The binder, an antibody Fv, covers a largely helical surface of a putative sigma factor from Clostridium, where acidic and basic side chains surround a tryptophan and a short loop.

Target sequence: MISQGKLIEGMLNDYIDLENSIKNLELDIEELENYYVGISSISMGEKSSHTYKINRPTENEVLSKEEKITRLRELKRSNEIRKERIDNALNVLSDNERDVIYFKYLKYRNKSWCFVAKQMDLSEAWVRRLRDKAIDKMIPIVYPGKNELSRKIISL

Starting design: VH: EVQLVQSGAEVKKPGESLKISCKGSGYDFTEGLLGWVRQMPGKGLEWMGLIYFYRLSTEYSPSFQGQVTISADKSITTAYLQWSSLKASDTAMYYCARNSPDSDELLASWGQGTLVTVSS VL: DIVMTQTPLSSPVTLGQPASISCRSSQSLVHYTGNTLLSWLQQRPGQPPRLLIYEVSNRASGVPDRFSGSGAGTDFTLKISRVEAEDVGVYYCMQDRDDPYTFGGGTKVEIK

The predicted pose of the binder on its target:
């Protein structure tokens, strides 16, 4: 089985993608909201002067827009929750531990140990040890043993 | 490689303050951590804590938390260990030590020690 | 705190003969990465400690190859293949897996 520490490494490696996904989902929502304002105004104007059948396609188009926006908001919130779980675990770290995680994973995608070492004026060996210590501290926050039952219930 | 030179022996009375030093030389002494180790007369080694020169952040063994202060001055490549009020039980040899900058070696370089004697 | 227990307390050895020192930790010294964070120190009479072995089996710079370390998990051994007069002193194991770092009680190696 993959250790819990290795799973946290994976989560950290994906952190920038998670942040970007949240930002892009917000942009997608804004784009749909602005587009439909123009189309809805034109469609409603034309179809209020026509038969009931014309109004049905306009209503279906509007409902489809609202459904799309709702699904996007749900996905955005799901990604925000995943990010918040990582952020909560980062709060238990010392300043040096948090800085290693930041330079290695959070500021830039998976920088070399040489880069992190230069940022912190430490040897590569020591920044790796700080990363390892950080992840060990994060394990009980991300995976809190028996009290994981609430998380299993939610994920159903 | 790096030399760590500690301040000289100290003879003190209970209740007095004391600050001992560990000065690095050779190359950039500030890369990494510097730790302090106590050895009471005829006894083994005890970890006291360390300082990372990045942000000058310190970590203390629980037994020494609040009992000593670890600090450093990067500009003169010197780390310090200090007491606000010495006790007779503080009589010991105190060593500074640091990690290797080039490898995974923990405590690769050691100072010569500072003997602190606190007469009761 | 991780308790480090060394045996024997004293190891009198004839010159040129091997010596073996044991160290046991109260819990595993293995990190999730697979690294095992156990070191050995030597303290000659009247001198500061000196790093001999790090991460179980790696000799520090300048350490002769008659010193070797082995072990896994919680049980570790330092061996001196042929004891020389300069090897007299006290040997300590140390862990840096968990805070605070802790030392074994020491093993005195002496020539009989």

Every structure and outcome here is computed, and none is measured. Residues are numbered sequentially along each chain, not by an antibody scheme. Each variant is built on and compared with the working design, the best so far.

## Variant 1

Would you keep the heavy-chain E59F variant or drop it?

Prediction: Drop it; binding suffers badly. In CDR-H2, E59 only grazes target S94, yet with phenylalanine the binder cannot be placed reliably. A bulky ring may suit this polar edge poorly, though so faint a contact hardly explains the loss.

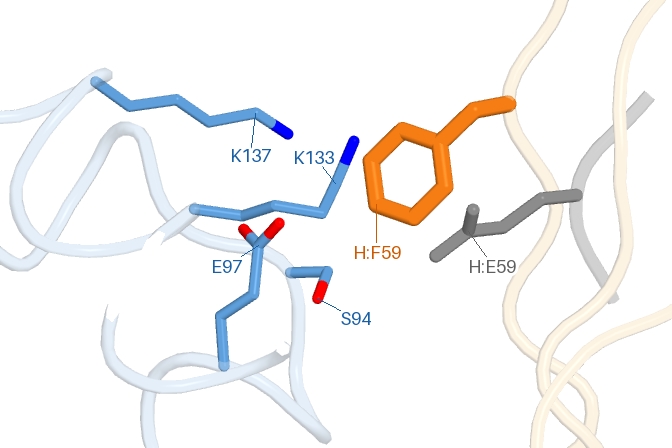
Heavy-chain E59F, with the old side chain gray, the new one orange, and target S94, E97, K133 and K137 blue. Each close-up shows one of several predicted models, with close polar atoms joined by dashes; a bond that most other predictions lack is treated as absent in the text.

## Variant 2

Is the heavy-chain L33R variant worse at binding than the working design?

Prediction: Yes, far worse. L33 in CDR-H1 rests against target W126, and the variant has no dependable pose. Arginine probably spoils a nonpolar fit while bringing positive charge near target R129 and K133.

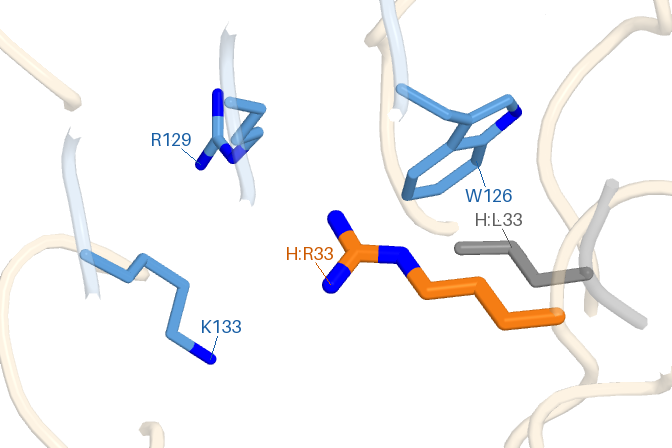
Heavy-chain L33R with target W126, R129 and K133.

## Variant 3

Judge the heavy-chain N99I variant: does binding to the target drop?

Prediction: Yes, it drops sharply. N99 in CDR-H3 also lies against target W126, and isoleucine leaves the docking uncertain. Its branched shape may not fit, so extra hydrophobicity beside a tryptophan is not automatically useful.

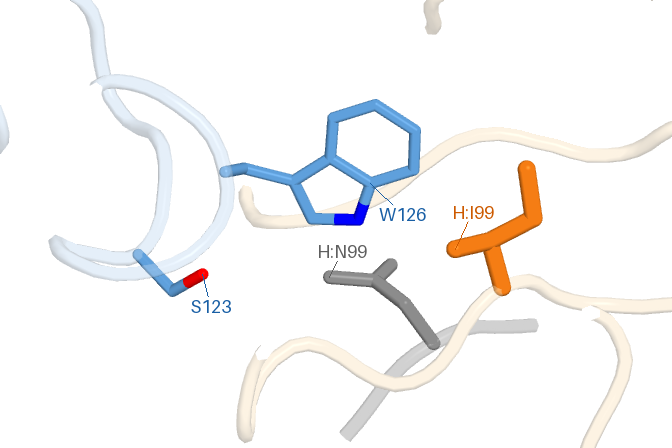
Heavy-chain N99I with target S123 and W126.

## Variant 4

How is the thermodynamic favourability of binding affected by heavy-chain Y54T?

Prediction: It is essentially unaffected. This CDR-H2 tyrosine hydrogen-bonds to target D99 and touches target M120. Threonine instead hydrogen-bonds to the backbone and side chain of target D121, while heavy-chain R55 gains a bond to target N96. The exchange appears even, and the tyrosine stays.

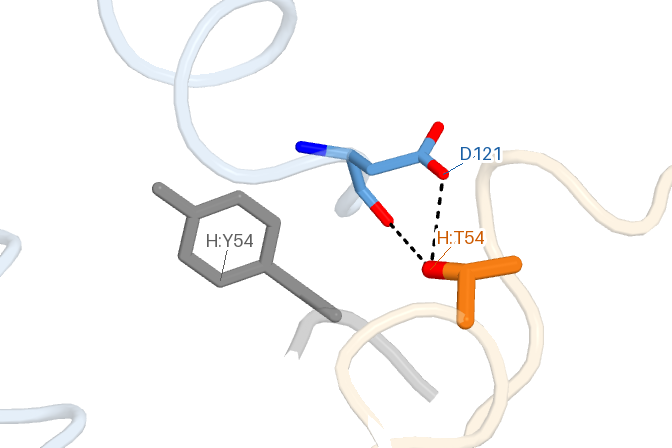
Heavy-chain Y54T beside target D121, with the old binder laid onto the new pose.

## Variant 5

Would you keep or drop the variant combining heavy-chain R55N and light-chain R97Y?

Prediction: Keep it; binding improves. The CDR-H2 swap trades a salt bridge with target D99 for a hydrogen bond to target N96, which heavy-chain Y54 now bonds to as well. The CDR-L3 swap gives up a salt bridge with target D136 and merely brushes it and target K133. The new bonds may compensate, but neither swap can be credited alone. Both enter the working design.

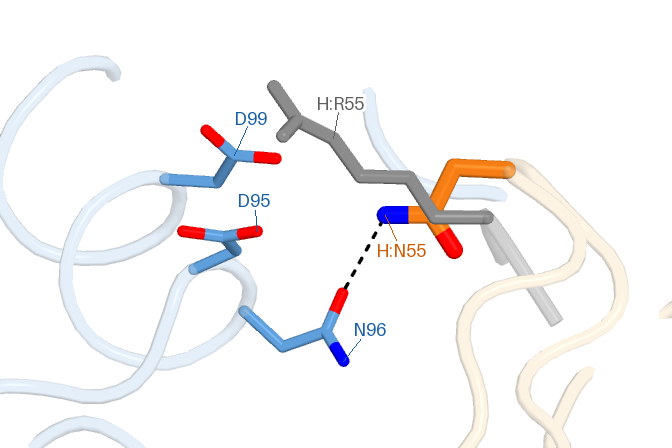
Heavy-chain R55N with target D95, N96 and D99.

## Variant 6

Does the heavy-chain T30V variant bind worse than the working design?

Prediction: No, they're comparable. In the working design this CDR-H1 threonine only skims target D121, as does the similarly sized valine. The hydroxyl seems to matter little, and the swap is not adopted.

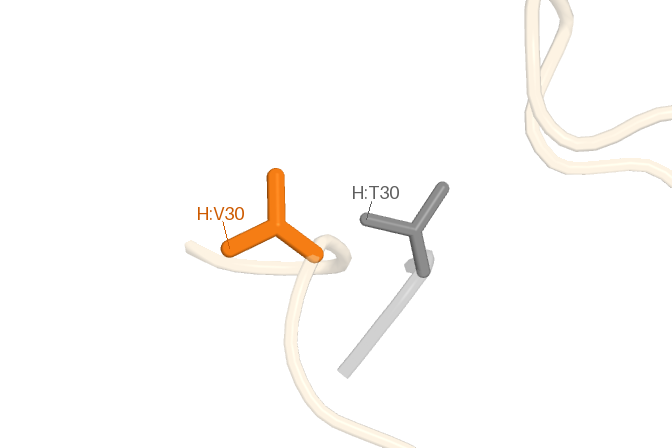
Heavy-chain T30V, with no target residue close enough to draw.

## Variant 7

Judge the variant with heavy-chain L33I, Y52H and L106Q: does binding drop?

Prediction: Yes, it drops. Heavy-chain I33 still meets target W126. In CDR-H2, histidine hydrogen-bonds to target N96 and touches W126, but lacks tyrosine's contacts with target L122 and L130. In CDR-H3, glutamine lies against target R129, whereas leucine covered target W126. The backbone hydrogen bond between heavy-chain G32 and target D121 also disappears. Poorer nonpolar packing is a plausible cause, though no swap is isolated. All are discarded.

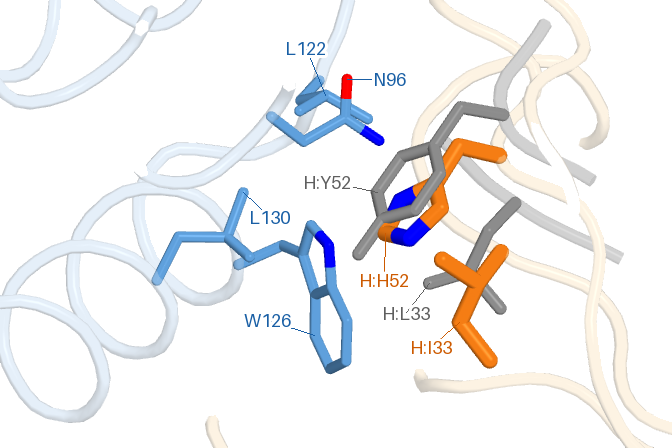
Heavy-chain Y52H and L33I with target N96, L122, W126 and L130.

## Variant 8

What does light-chain N35L do to the thermodynamic favourability of binding?

Prediction: It barely changes. This CDR-L1 position loses a hydrogen bond to target D132 and instead leans on target R129, perhaps a fair trade. The working design keeps asparagine.

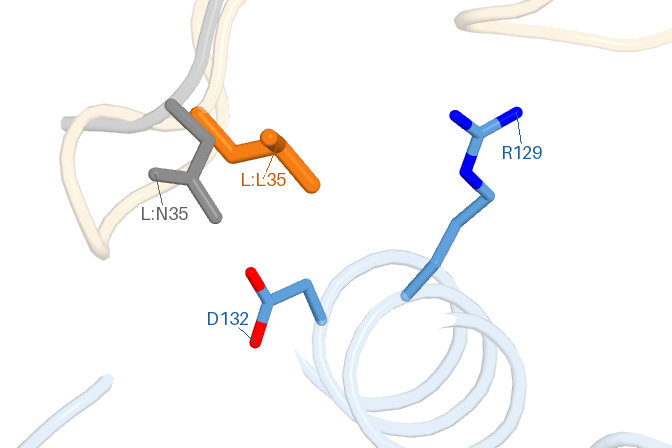
Light-chain N35L with target R129 and D132.

## Variant 9

Would you keep or drop the variant pairing heavy-chain L33K with light-chain Y54F?

Prediction: Drop it; binding suffers greatly. Lysine still reaches target W126, but heavy-chain Y52 loses touch with target L122, and light-chain Y32 no longer nestles against target E9. Light-chain position 54, in the framework, has no lasting target contact with either ring. Given the arginine result, charge at heavy-chain position 33 is the likelier cause, though unproven.

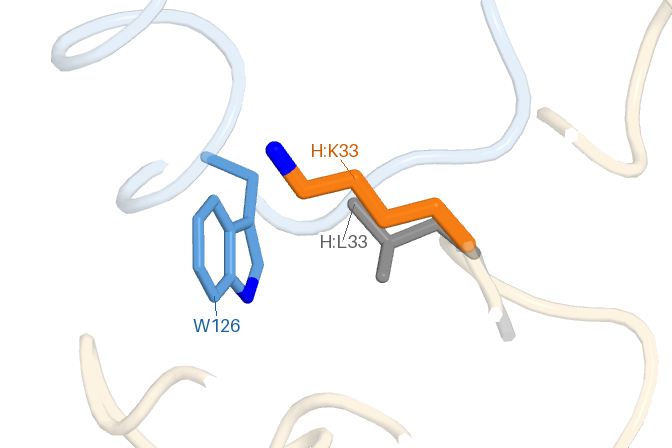
Heavy-chain L33K with target W126.

## Variant 10

Is the variant with heavy-chain Y52G and E59D worse at binding than the working design?

Prediction: Yes, much worse, and no trustworthy pose emerges. Glycine removes the ring that lies against target N96, L122 and L130, while aspartate shortens a side chain that scarcely reaches target S94 and N96. Losing the ring probably matters more, but the swaps are not separated. Neither is kept.

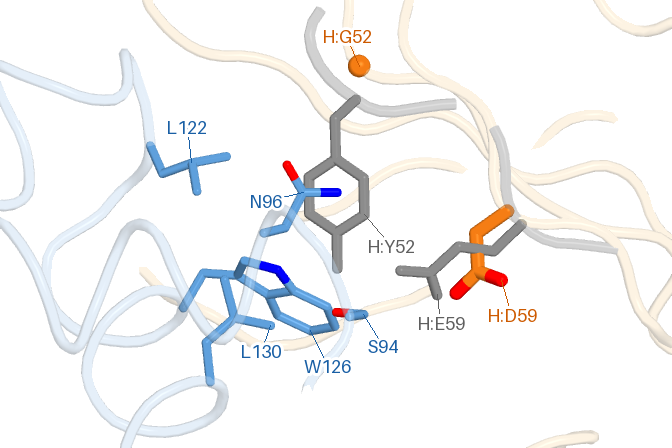
Heavy-chain Y52G and E59D laid onto the earlier design's pose, with target S94, N96, L122, W126 and L130.

## Variant 11

Judge the heavy-chain P101I variant: does binding to the target drop?

Prediction: No, it climbs. Proline and isoleucine both just graze target S123, so direct contact does not explain the gain. Heavy-chain N99 settles back against target W126, although light-chain N35 loses its bond to target D132. Removing proline's backbone constraint may let CDR-H3 seat better. The swap joins the working design.

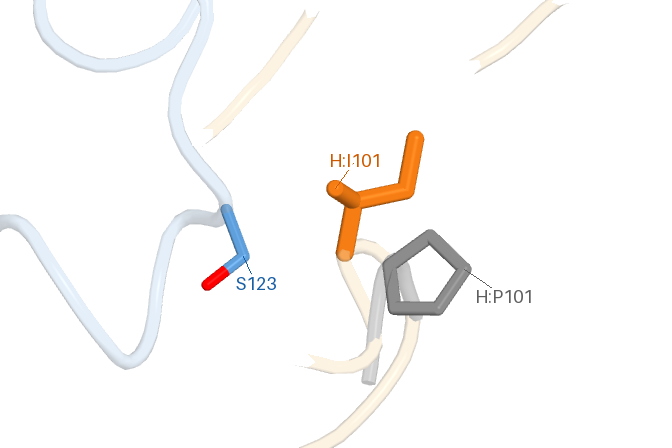
Heavy-chain P101I with target S123.

## Variant 12

How is the thermodynamic favourability of binding affected by heavy-chain E31K and N55R together with light-chain H31T?

Prediction: It goes up. Heavy-chain K31, in CDR-H1, keeps contact with target D121 without glutamate's like charge. Heavy-chain R55 returns, exchanging the bond to target N96 for the salt bridge with target D99. Light-chain T31, in CDR-L1, still touches target D132 but gives up histidine's contacts with target K133 and D136. Better charge matching may contribute, though individual effects are unresolved. All three swaps are carried forward.

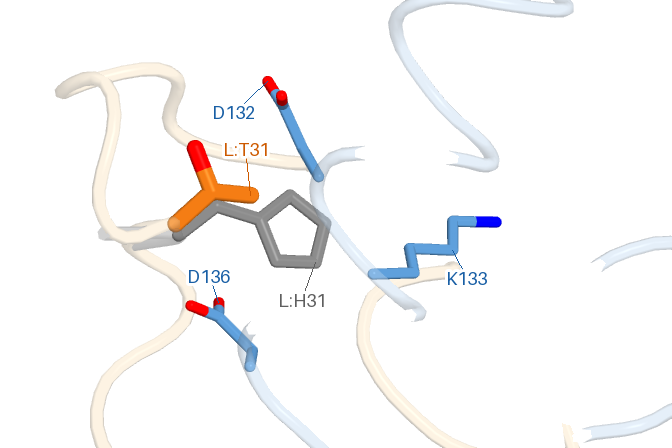
Light-chain H31T with target D132, K133 and D136.

## Variant 13

Would you keep or drop the variant with light-chain T31H and Y97R?

Prediction: Drop it; binding suffers. Both swaps restore starting residues. Histidine regains its hydrogen bond to target D136, and arginine forms a salt bridge there in place of the hydrogen bond tyrosine now makes. Meanwhile, light-chain Y32 loses packing against target K6 and R131, and light-chain L37 against target K133. Those losses may outweigh the attractive-looking polar contacts.

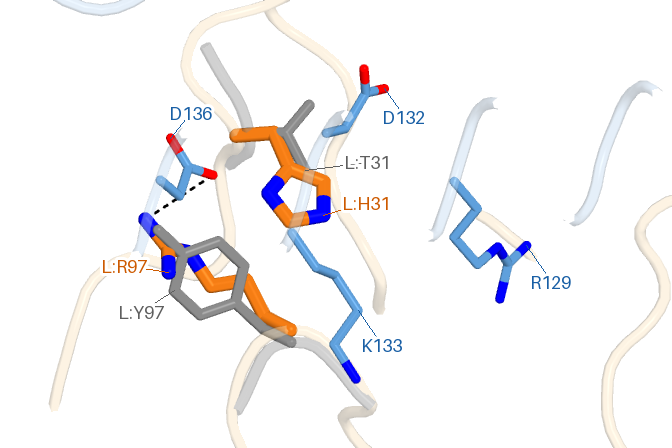
Light-chain T31H and Y97R with target R129, D132, K133 and D136.

## Variant 14

Is the light-chain L37Y variant worse at binding than the working design?

Prediction: No, they're about equal. This CDR-L1 position keeps contact with target R129 but loses target K133, and light-chain E55 loses its salt bridge to target R129. New contacts from heavy-chain S103 and D104 to target S123, A125 and W126 may offset this. Leucine stays.

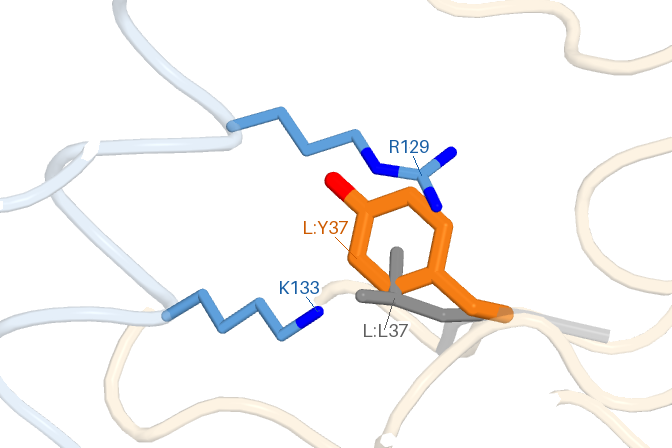
Light-chain L37Y with target R129 and K133.

## What the target wants

The best design is variant 12, predicted to bind far better than the start, with a confidently modelled interface. It differs from the start by heavy-chain E31K and P101I and light-chain H31T and R97Y.

Final design: VH: EVQLVQSGAEVKKPGESLKISCKGSGYDFTKGLLGWVRQMPGKGLEWMGLIYFYRLSTEYSPSFQGQVTISADKSITTAYLQWSSLKASDTAMYYCARNSIDSDELLASWGQGTLVTVSS VL: DIVMTQTPLSSPVTLGQPASISCRSSQSLVTYTGNTLLSWLQQRPGQPPRLLIYEVSNRASGVPDRFSGSGAGTDFTLKISRVEAEDVGVYYCMQDYDDPYTFGGGTKVEIK

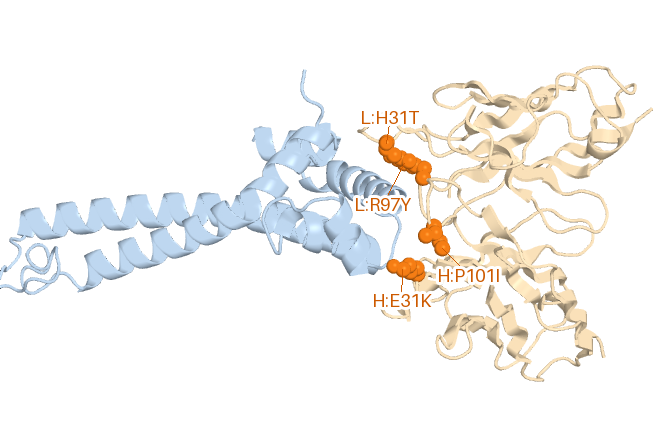
The final complex, with the target pale blue, the binder pale orange and side chains that differ from the start as orange spheres.

The predictions favour a nonpolar centre, with heavy-chain L33 and L106 against target W126 and the ring of heavy-chain Y52 against target L122 and L130. Nearby, the heavy-chain G32 backbone bonds to target D121, and isoleucine is preferred to proline at heavy-chain position 101. Basic heavy-chain K31 and R55 face acidic target D121 and D99, though neither is tested alone.

Light-chain Y32 spreads its ring across the target helices and hydrogen-bonds to target E9 and R131, while acidic light-chain E55, D96 and D99 meet the basic patch of target R129, K133 and K137. Light-chain T31 and Y97 are favoured as a pair over histidine and arginine.

The predictions argue against positive charge at heavy-chain position 33, against heavy-chain E59F and N99I and, less certainly, against shrinking heavy-chain Y52. They also suggest that an added salt bridge or hydrogen bond may not pay when it costs the surrounding packing.